# Swapping side chains on a minibinder for a Lactobacillus PTS glucose transporter

The starting design is a 91-residue minibinder with four helices, modelled against PTS glucose transporter subunit IIABC from an unclassified Lactobacillus. The target sequence may cover just one domain of that protein.

Target: MFGLKKKNKLVRLGAIATGQLMPITAVADQVFSQKMMGDGFAITPSTGQIVAPAAGEIKTIAATKHAIMMTTATGLELMLHLGLDTVELNGAPFTIQVNVGDQVKLGTPLVTMDLAAIQAAGKATTVMTVVTNMDQVTNLTTANNQAITAGEVAVEATLA

Starting design: MKEEYKKELEKIHKEIENILKENKDNSFSLEDFKHVEKKIEEIKEKFGLNKEELEEIVKELDEKIKNTKDPKEKFAFFILELIVLKLLLKL

The two are predicted to dock like this:
């Protein structure tokens, strides 16, 4: 029997940092690793430049700069969470490069992280990209453990 | 009153702490998360909280997370913060 391939819209999310890609389930924080905020992926960054994972709009930047919220042009809602327990650093290691309301593209610089300062404070530098509206997604591919360069495709979402 | 929502958020914070205390390994399930999320959405709707008010709540939660030493209290503030950030995405 012929199956016609039914194609839902596929969208790509790029790595927000250069470093070591991992599945969200490997993150050392139960909120993220148990997907309470949604599915996604994580990176242990080797350099501090964080970039946009897709074209879209910057919606919110937390006052302590540890989280950036954005929507993609394709309708995904994303939380970019920078480090673990880094709210306690009161924004010191982060230099914001965008404003709320800005339109961005895959690879647009968003923020620099001072990785050495975060590590010296005893905090993990792991960065998370989380799809918070998974009801709009029928499938999100699982990130493989691998080296990745900022802007390279990390995962693909199939829209509902 | 605009400030009355703070009493409701304090009740939810205590509920999260109690869930952690009642669970053996300090576990907090996805079902618990969804339950708390629904309650916070109801508070936003009941009190008509706007973008600026939600942003102020995040700032207050940031301060509480920084100043709280008890891991269960801190976790509860963190959960509230993440949910409010998620609400801000929808505005």
């Amino acid at each position: 029997m012929f199956g016609l391939k039914k194609k839902n819209k596929l969208v790509r999310l790029g790595a927000i940092a250069t470093g070591q890609l991992m599945p969200i389930t490997a993150v050392a924080d139960q909120v993220f690793s148990q997907k309470m905020m949604g599915d996604g992926f994580a990176i242990t960054p080797s350099t501090g430049q964080i970039v946009a994972p897709a074209a879209g709009e910057i919606k919110t930047i937390a006052a302590t700069k540890h989280a950036i919220m954005m929507t993609t042009a394709t309708g995904l809602e994303l939380m970019l969470h920078l480090g673990l327990d880094t709210v306690e650093l009161n924004g010191a290691p982060f230099t914001i490069q965008v404003n709320v309301g800005d339109q961005v593209k895959l690879g647009t610089p968003l923020v620099t992280m001072d990785l050495a300062a975060i590590q010296a404070a005893g905090k993990a530098t792991t960065v998370m990209t989380v799809v918070t509206n998974m009801d709009q997604v029928t499938n999100l591919t699982t990130a493989n453990n691998q080296a990745i360069t900022a802007g390279e495709v990390a995962v693909e979402a199939t829209l509902a | 009153m605009k400030e009355e929502y703070k009493k409701e958020l304090e009740k939810i914070h205590k509920e999260i702490e109690n869930i952690l205390k009642e669970n053996k390994d300090n576990s907090f399930s996805l079902e618990d998360f969804k339950h708390v999320e629904k309650k916070i959405e109801e508070i936003k709707e009941k009190f008509g909280l706007n973008k600026e008010e939600l942003e102020e709540i995040v700032k207050e939660l940031d301060e509480k997370i920084k100043n709280t030493k008890d891991p269960k209290e801190k976790f509860a503030f963190f959960i509230l913060e993440l949910i409010v950030l998620k609400l801000l995405l929808k505005l």

The structures here are predictions, and every binding outcome is inferred from them rather than measured.

Helix 4 of the binder supplies most of the interface, laying F75, F78, I79, L82, L85 and L89 across a hydrophobic surface that includes target V31, F32, M37, M69 and M79. Binder F28, L30 and F33 gather around target M36, while helix 3 reaches target T64, V87, E88 and N90. Salt bridges join binder K74 to target E88 and binder K90 to target E77.

Each trial makes swaps in the parent sequence, meaning the best design so far, and is compared with it. Residues belong to the binder unless marked as the target's.

## Trial 1: K51M/L89Q

K51 on helix 3 only grazes target K59 and V100, whereas L89 on helix 4 nestles among target K59, M69, M70, E77 and L78. Predicted affinity decreases, and the parent sequence stays.

M51 finds no lasting contact. Q89 hydrogen-bonds to target T132 and the backbone of target M70 and L78, but its packing shrinks and the neighbouring K90 salt bridge disappears. The new bonds may not repay the cost of stripping water from an amide.

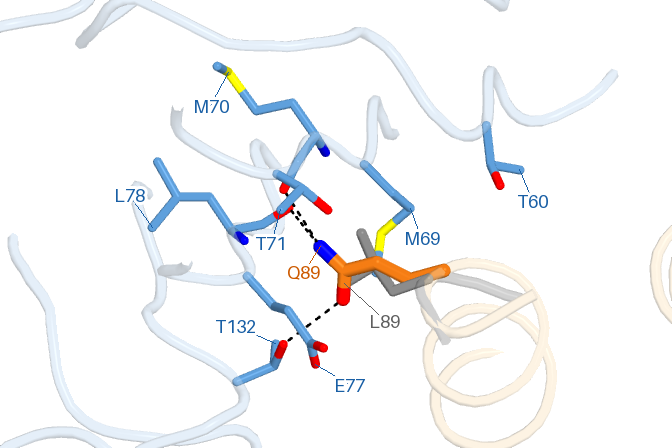
L89Q, with the old side chain in gray, the new one in orange and target residues including M69, M70, L78 and T132 in blue. Throughout, dashed lines are the polar contacts of just the one model drawn; only those that persist from model to model count as bonds in the text.

## Trial 2: K66E/L89F

K66 on helix 3 lies against target E88 and N90 and hydrogen-bonds to the latter, while L89 occupies its site beside target M69. This pair brings a large decrease in predicted affinity and is dropped.

E66 is left almost out of contact, plausibly repelled by target E88. F89 keeps the leucine's neighbours and adds target T71, though its ring could crowd them. The contacts point toward the charge reversal, but neither swap is isolated.

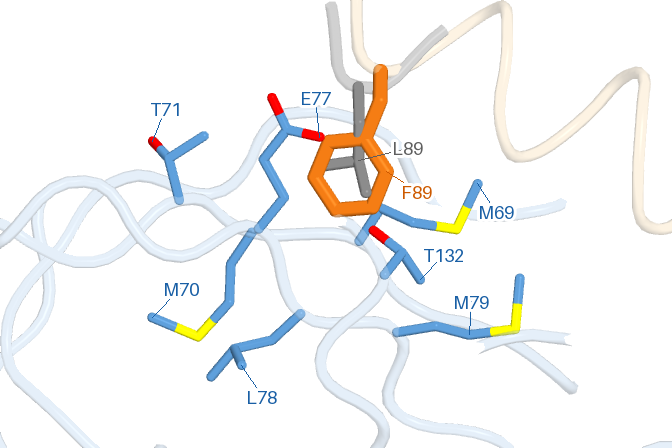
L89F among target M69, M70, T71, E77 and L78.

## Trial 3: F28I/L30N

F28, in the loop before helix 2, and L30, on that helix, both rest against target M36. Predicted affinity increases, so both swaps enter the parent sequence.

I28 and N30 still touch target M36, the backbone of I28 gains a hydrogen bond to target Q30, and F33 now reaches target V31. Since the new bond comes from the main chain, the likely benefit is a better-seated loop. Either swap could be responsible.

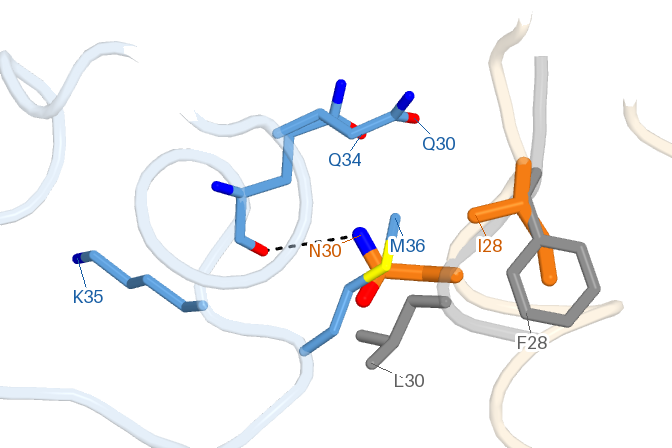
F28I/L30N beside target Q30, Q34, K35 and M36.

## Trial 4: I28V/F33L

I28 contacts target Q30 and M36, and F33 on helix 2 spans target V31, M36 and M37. With both side chains made smaller, predicted affinity decreases, and neither swap is kept.

V28 and L33 touch only target M36. The backbone bonds from positions 26 and 28 to target Q30 give way to one from D25. Leucine probably covers this patch less well than a ring, though the shifted loop may also contribute.

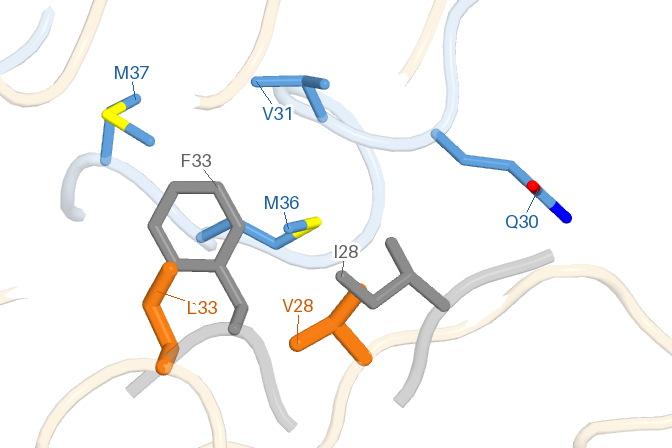
I28V/F33L with target Q30, V31, M36 and M37.

## Trial 5: K51R/K74R

K51 sits at the fringe of the interface, while K74 on helix 4 leans on target E88 and forms a salt bridge with it. Predicted affinity is about the same, leaving the parent sequence in place.

R74 preserves the bridge. R51 hydrogen-bonds to target T60 and the backbone of target K59, but also brings its positive charge near that lysine. Elsewhere, E81 loses a hydrogen bond to target H66, so gains and costs may cancel.

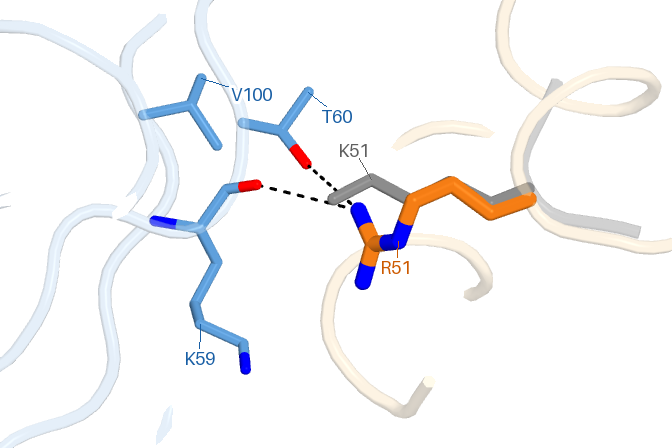
K51R near target K59, T60 and V100.

## Trial 6: I28F/F75W

I28, next to target Q30 and M36, returns to phenylalanine, and F75 on helix 4, which covers target Q30 and V31, gets a larger ring. Little changes in predicted affinity, and the pair is not adopted.

W75 adds packing and a hydrogen bond with target D29. F28 retains the backbone bond to target Q30, so that bond does not require isoleucine. This hints that L30N mattered in trial 3, although W75 clouds the comparison.

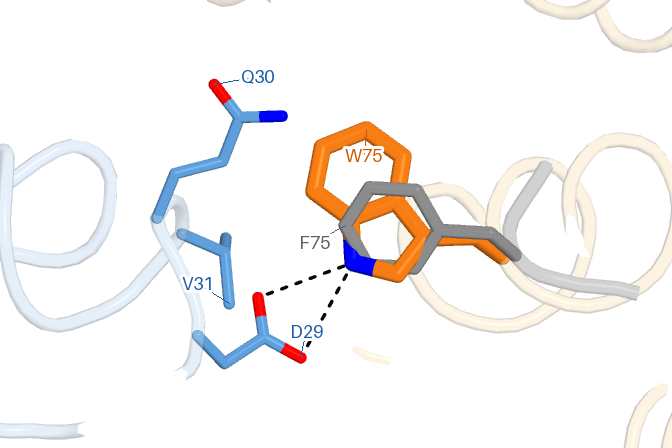
F75W alongside target D29, Q30 and V31.

## Trial 7: F78L/L82M

In the middle of helix 4, F78 meets target F32 and H81, and L82 fits among target V31, F32, M37 and M79. The swaps decrease predicted affinity and are discarded.

L78 merely brushes target D85 and V87, M82 loses target M79, and E81 again lets go of target H66. Leucine seems too short to replace the ring, and flexible methionine may fill its site less snugly than the branched original.

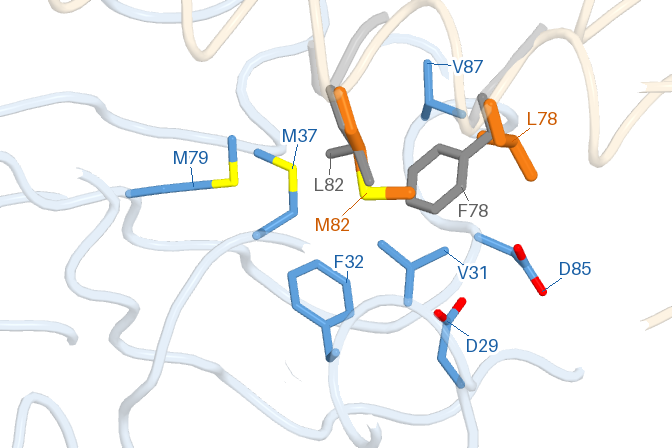
F78L/L82M with target V31, F32, M37, M79, D85 and V87.

## Trial 8: L82M/K86Y

The same swap at the central L82 now accompanies one at K86, which lies a turn further along against target M37 and T132. Here too predicted affinity decreases, so the parent sequence stands.

Y86 keeps the lysine's neighbours. M82 reaches target M37, M79 and H81 but leaves target V31 and F32. In both trials methionine gives up part of what leucine touches, which suggests a poorer fit, although it is never tested alone.

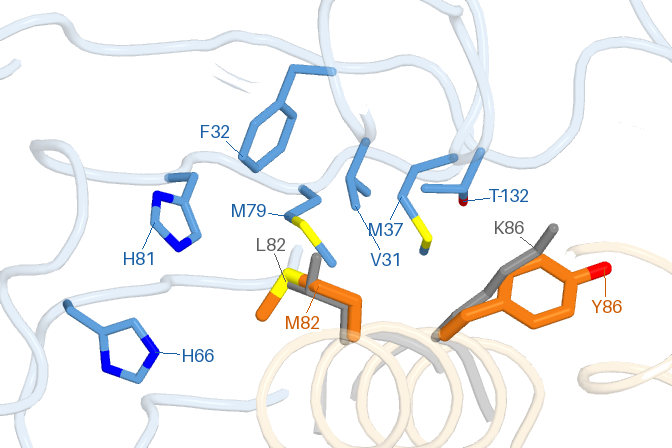
L82M/K86Y facing target V31, F32, M37, M79, H81 and T132.

## Trial 9: K51E/I65L

On helix 3, K51 makes glancing contact with target K59 and V100, and I65 sits against target V87. Predicted affinity holds roughly steady, and the parent sequence is retained.

E51 has no persistent partner despite the nearby target lysine, while L65 still meets target V87. K74 also ends up near the like charge of target K123. Either branched hydrophobic residue appears adequate at position 65.

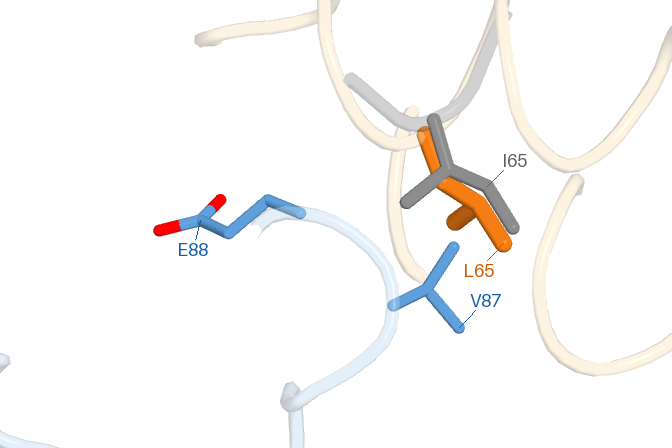
I65L next to target V87 and E88.

## Trial 10: F33Q/F75M

Both rings touch target V31, with F33 also covering target M36 and M37, and F75 target Q30. Replacing them decreases predicted affinity, and the swaps go no further.

Q33 trades its packing for a hydrogen bond to the backbone of target M36, and M75 settles against target V31 and M36. As in trial 4, positions 26 and 28 lose their backbone bonds to target Q30. Removal of the F33 ring is common to both trials, making it the likelier cause.

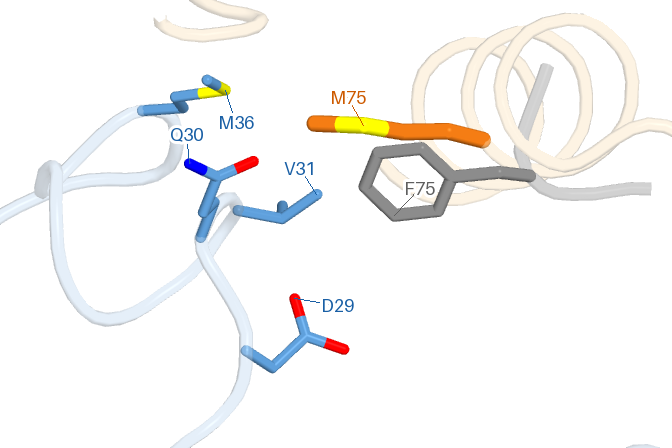
F75M with target D29, Q30, V31 and M36.

## Trial 11: K74Y/L82G

K74 pairs with target E88, and L82 fills the space between target V31, F32, M37 and M79. Predicted affinity decreases sharply, and the parent sequence is left as it was.

Y74 hydrogen-bonds to target D85 in place of the salt bridge. G82 hardly reaches the target, and F33, F78 and E81 lose some of their earlier contacts. Glycine probably leaves a cavity and loosens helix 4, with the missing charge a possible further cost.

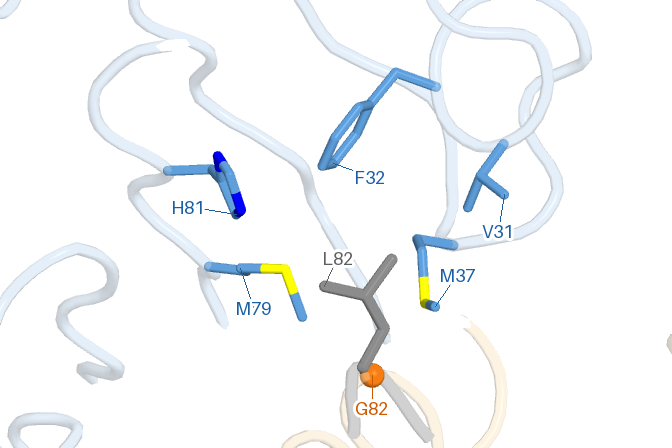
L82G opposite target V31, F32, M37, M79 and H81.

## Trial 12: I28Y/F75T

I28 touches target M36 and bonds through its backbone to target Q30, while F75 rests on target Q30 and V31. The result is no clear change in predicted affinity, so neither swap carries forward.

T75 nearly loses contact, and F33 leaves target V31 and M37. Meanwhile Y28 lies against target Q34 and M36, the backbones of positions 26 and 28 bond to target Q34, and N30 bonds to the backbone of target K35 and M36. This rearrangement may compensate for the lost packing.

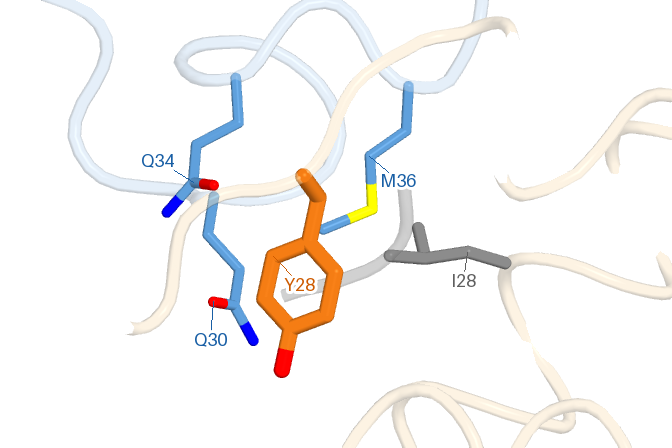
I28Y near target Q30, Q34 and M36, with the old binder superimposed on the new pose.

## Trial 13: F78Y/L85F

F78 contacts target F32 and H81, and L85, also on helix 4, touches target M69. Enlarging both leaves predicted affinity about level, and the parent sequence remains.

Y78 hydrogen-bonds to target H81 in place of the earlier packing, while F85 spreads over target A62, H66, M69 and M79. There seems to be room for these larger residues, although one swap could be offsetting the other.

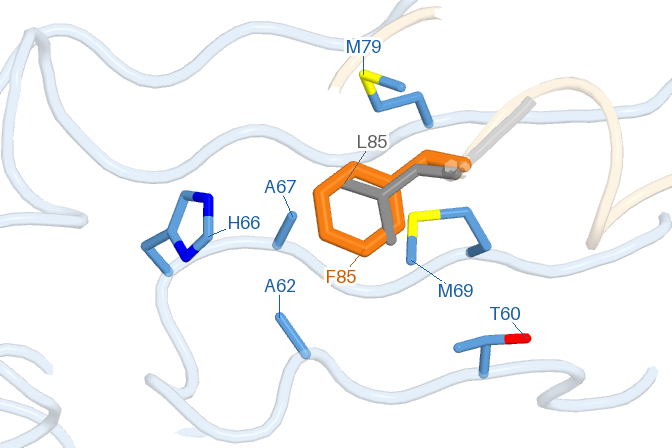
L85F among target A62, H66, M69 and M79.

## Trial 14: L9I/K66I

L9 on helix 1 has no regular contact with the target, whereas K66 lies along target E88 and hydrogen-bonds to target N90. These swaps increase predicted affinity, and both join the parent sequence.

I9 also stays off the interface. I66 gives up the hydrogen bond but touches target V87 as well as E88 and N90. Extra hydrophobic contact with the valine is the simplest explanation, though an effect of I9 on the binder's fold cannot be excluded.

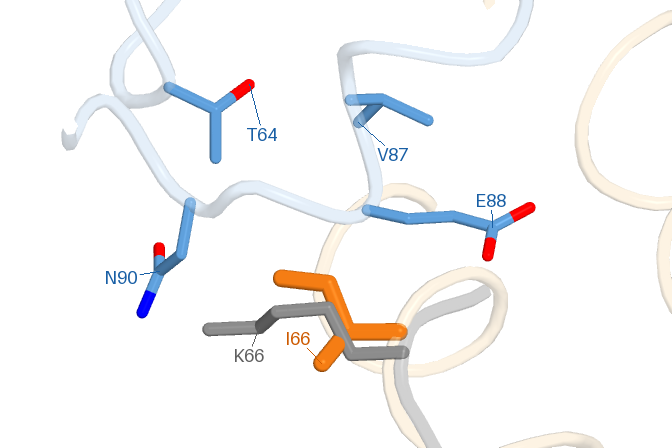
K66I beside target T64, V87, E88 and N90.

## Trial 15: N26K/I66K

Loop residue N26 bonds through its backbone to target Q30, and I66 covers target V87, E88 and N90. A decrease in predicted affinity follows, so both old residues stay.

K26 keeps the backbone bond. K66 regains its hydrogen bond to target N90 but misses target V87, and D62 loses a hydrogen bond to target T64. This supports a preference for isoleucine over lysine at position 66, with the caveat that N26K comes along.

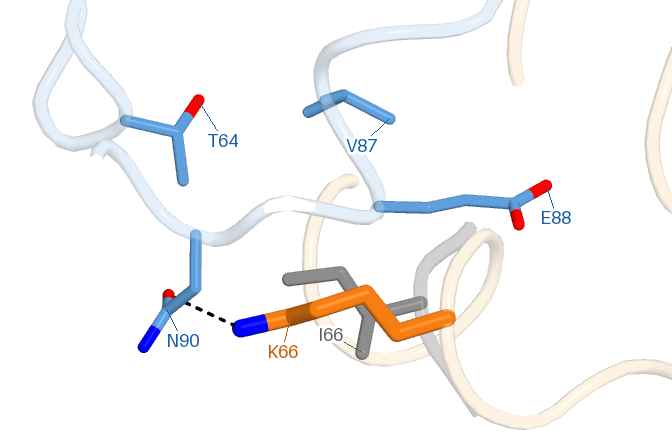
I66K with target T64, V87, E88 and N90.

## Trial 16: N26Q/D62N

N26 holds its backbone bond to target Q30, while D62 on helix 3 hydrogen-bonds to target T64 and touches target V87. Predicted affinity scarcely moves, and the swaps are set aside.

Q26 and N62 reproduce those contacts. Position 62 apparently works as a hydrogen-bond partner without needing a negative charge.

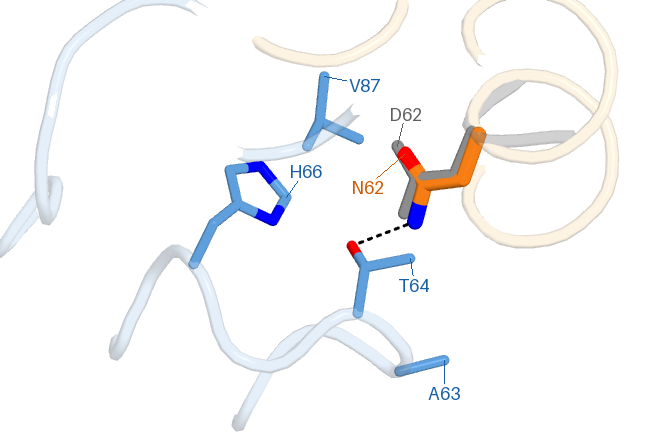
D62N near target A63, T64, H66 and V87.

## Trial 17: F33Y/I66Y

Tyrosine replaces both F33, against target V31, M36 and M37, and I66, against target V87, E88 and N90. Predicted affinity decreases by a wide margin, and the pair is rejected.

Y33 loses target V31, and Y66 retains only target E88. N30, L85 and L89 shed contacts too, suggesting that the added bulk shifts the binder as a whole. The blame cannot be divided between the tyrosines.

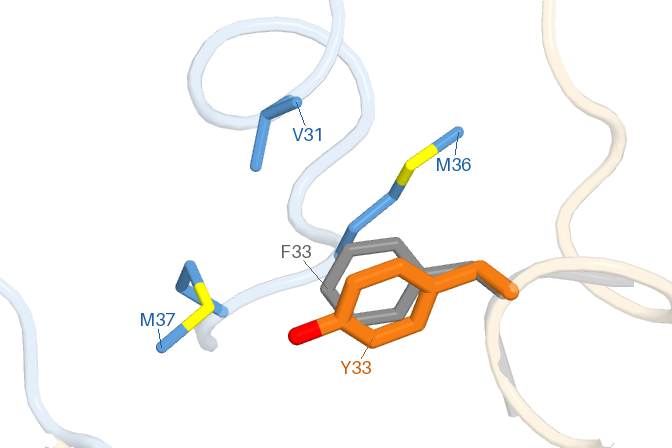
F33Y facing target V31, M36 and M37.

## Trial 18: K51M/K59R

In this parent sequence, K51 hydrogen-bonds to the backbone of target K59, and the binder's own K59 on helix 3 has no stable partner. Predicted affinity is essentially unchanged, so both lysines stay.

M51 loses the bond, and R59 picks up contact with target A63. Together with the arginine and glutamate variants, this suggests that position 51 matters little, which makes L89Q the likelier cause of the decrease in trial 1.

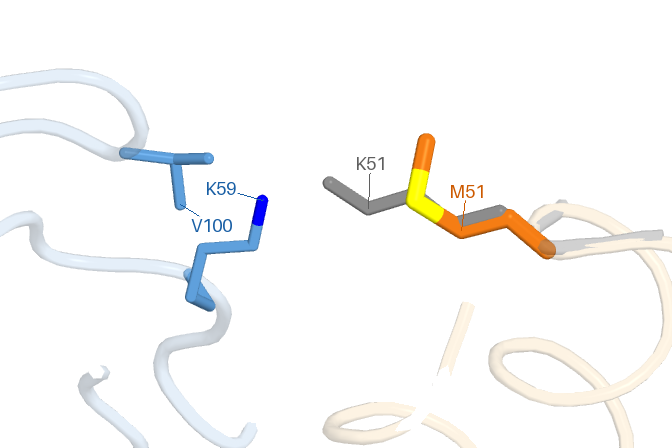
K51M beside target K59 and V100.

## The final design: L9I/F28I/L30N/K66I

The best design overall comes from trial 14 and includes the swaps from trial 3. Its predicted affinity is higher than that of the starting design, and its interface is modelled with confidence.

Final design: MKEEYKKEIEKIHKEIENILKENKDNSISNEDFKHVEKKIEEIKEKFGLNKEELEEIVKELDEKIINTKDPKEKFAFFILELIVLKLLLKL

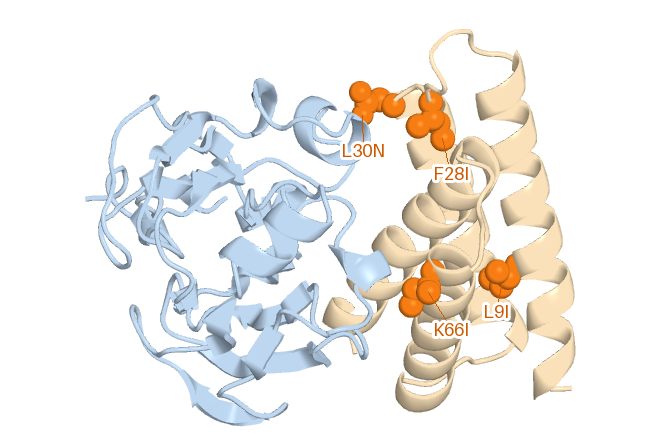
The whole final complex, with the target in pale blue, the binder in pale orange and the side chains that differ from the start as orange spheres.

## What this target wants from a binder

The predictions favor a closely fitted hydrophobic core, although paired swaps make each position's role an inference. That means leucine at 82 among target V31, F32, M37 and M79, leucine at 89 by target M69, an aromatic ring at 78 near target H81, and phenylalanine at 33 over target M36 and M37.

Around this core, they favor isoleucine at 66 and either isoleucine or leucine at 65 against target V87. Lysine or arginine at 74 pairs with target E88, and aspartate or asparagine at 62 bonds to target T64. I28 with N30 suits the edge near target Q30 and M36, where the loop's hydrogen bonds come from its backbone. Positions 28, 51, 75 and 85 appear to allow some variety.

The changes to avoid are those that accompany lower predicted affinity: glycine or methionine at 82, leucine at 78, glutamine at 89, leucine, glutamine or tyrosine at 33, and glutamate, lysine or tyrosine at 66. Extra side-chain hydrogen bonds bring no clear predicted gain here, so the models favor preserving hydrophobic fit before adding polar contacts.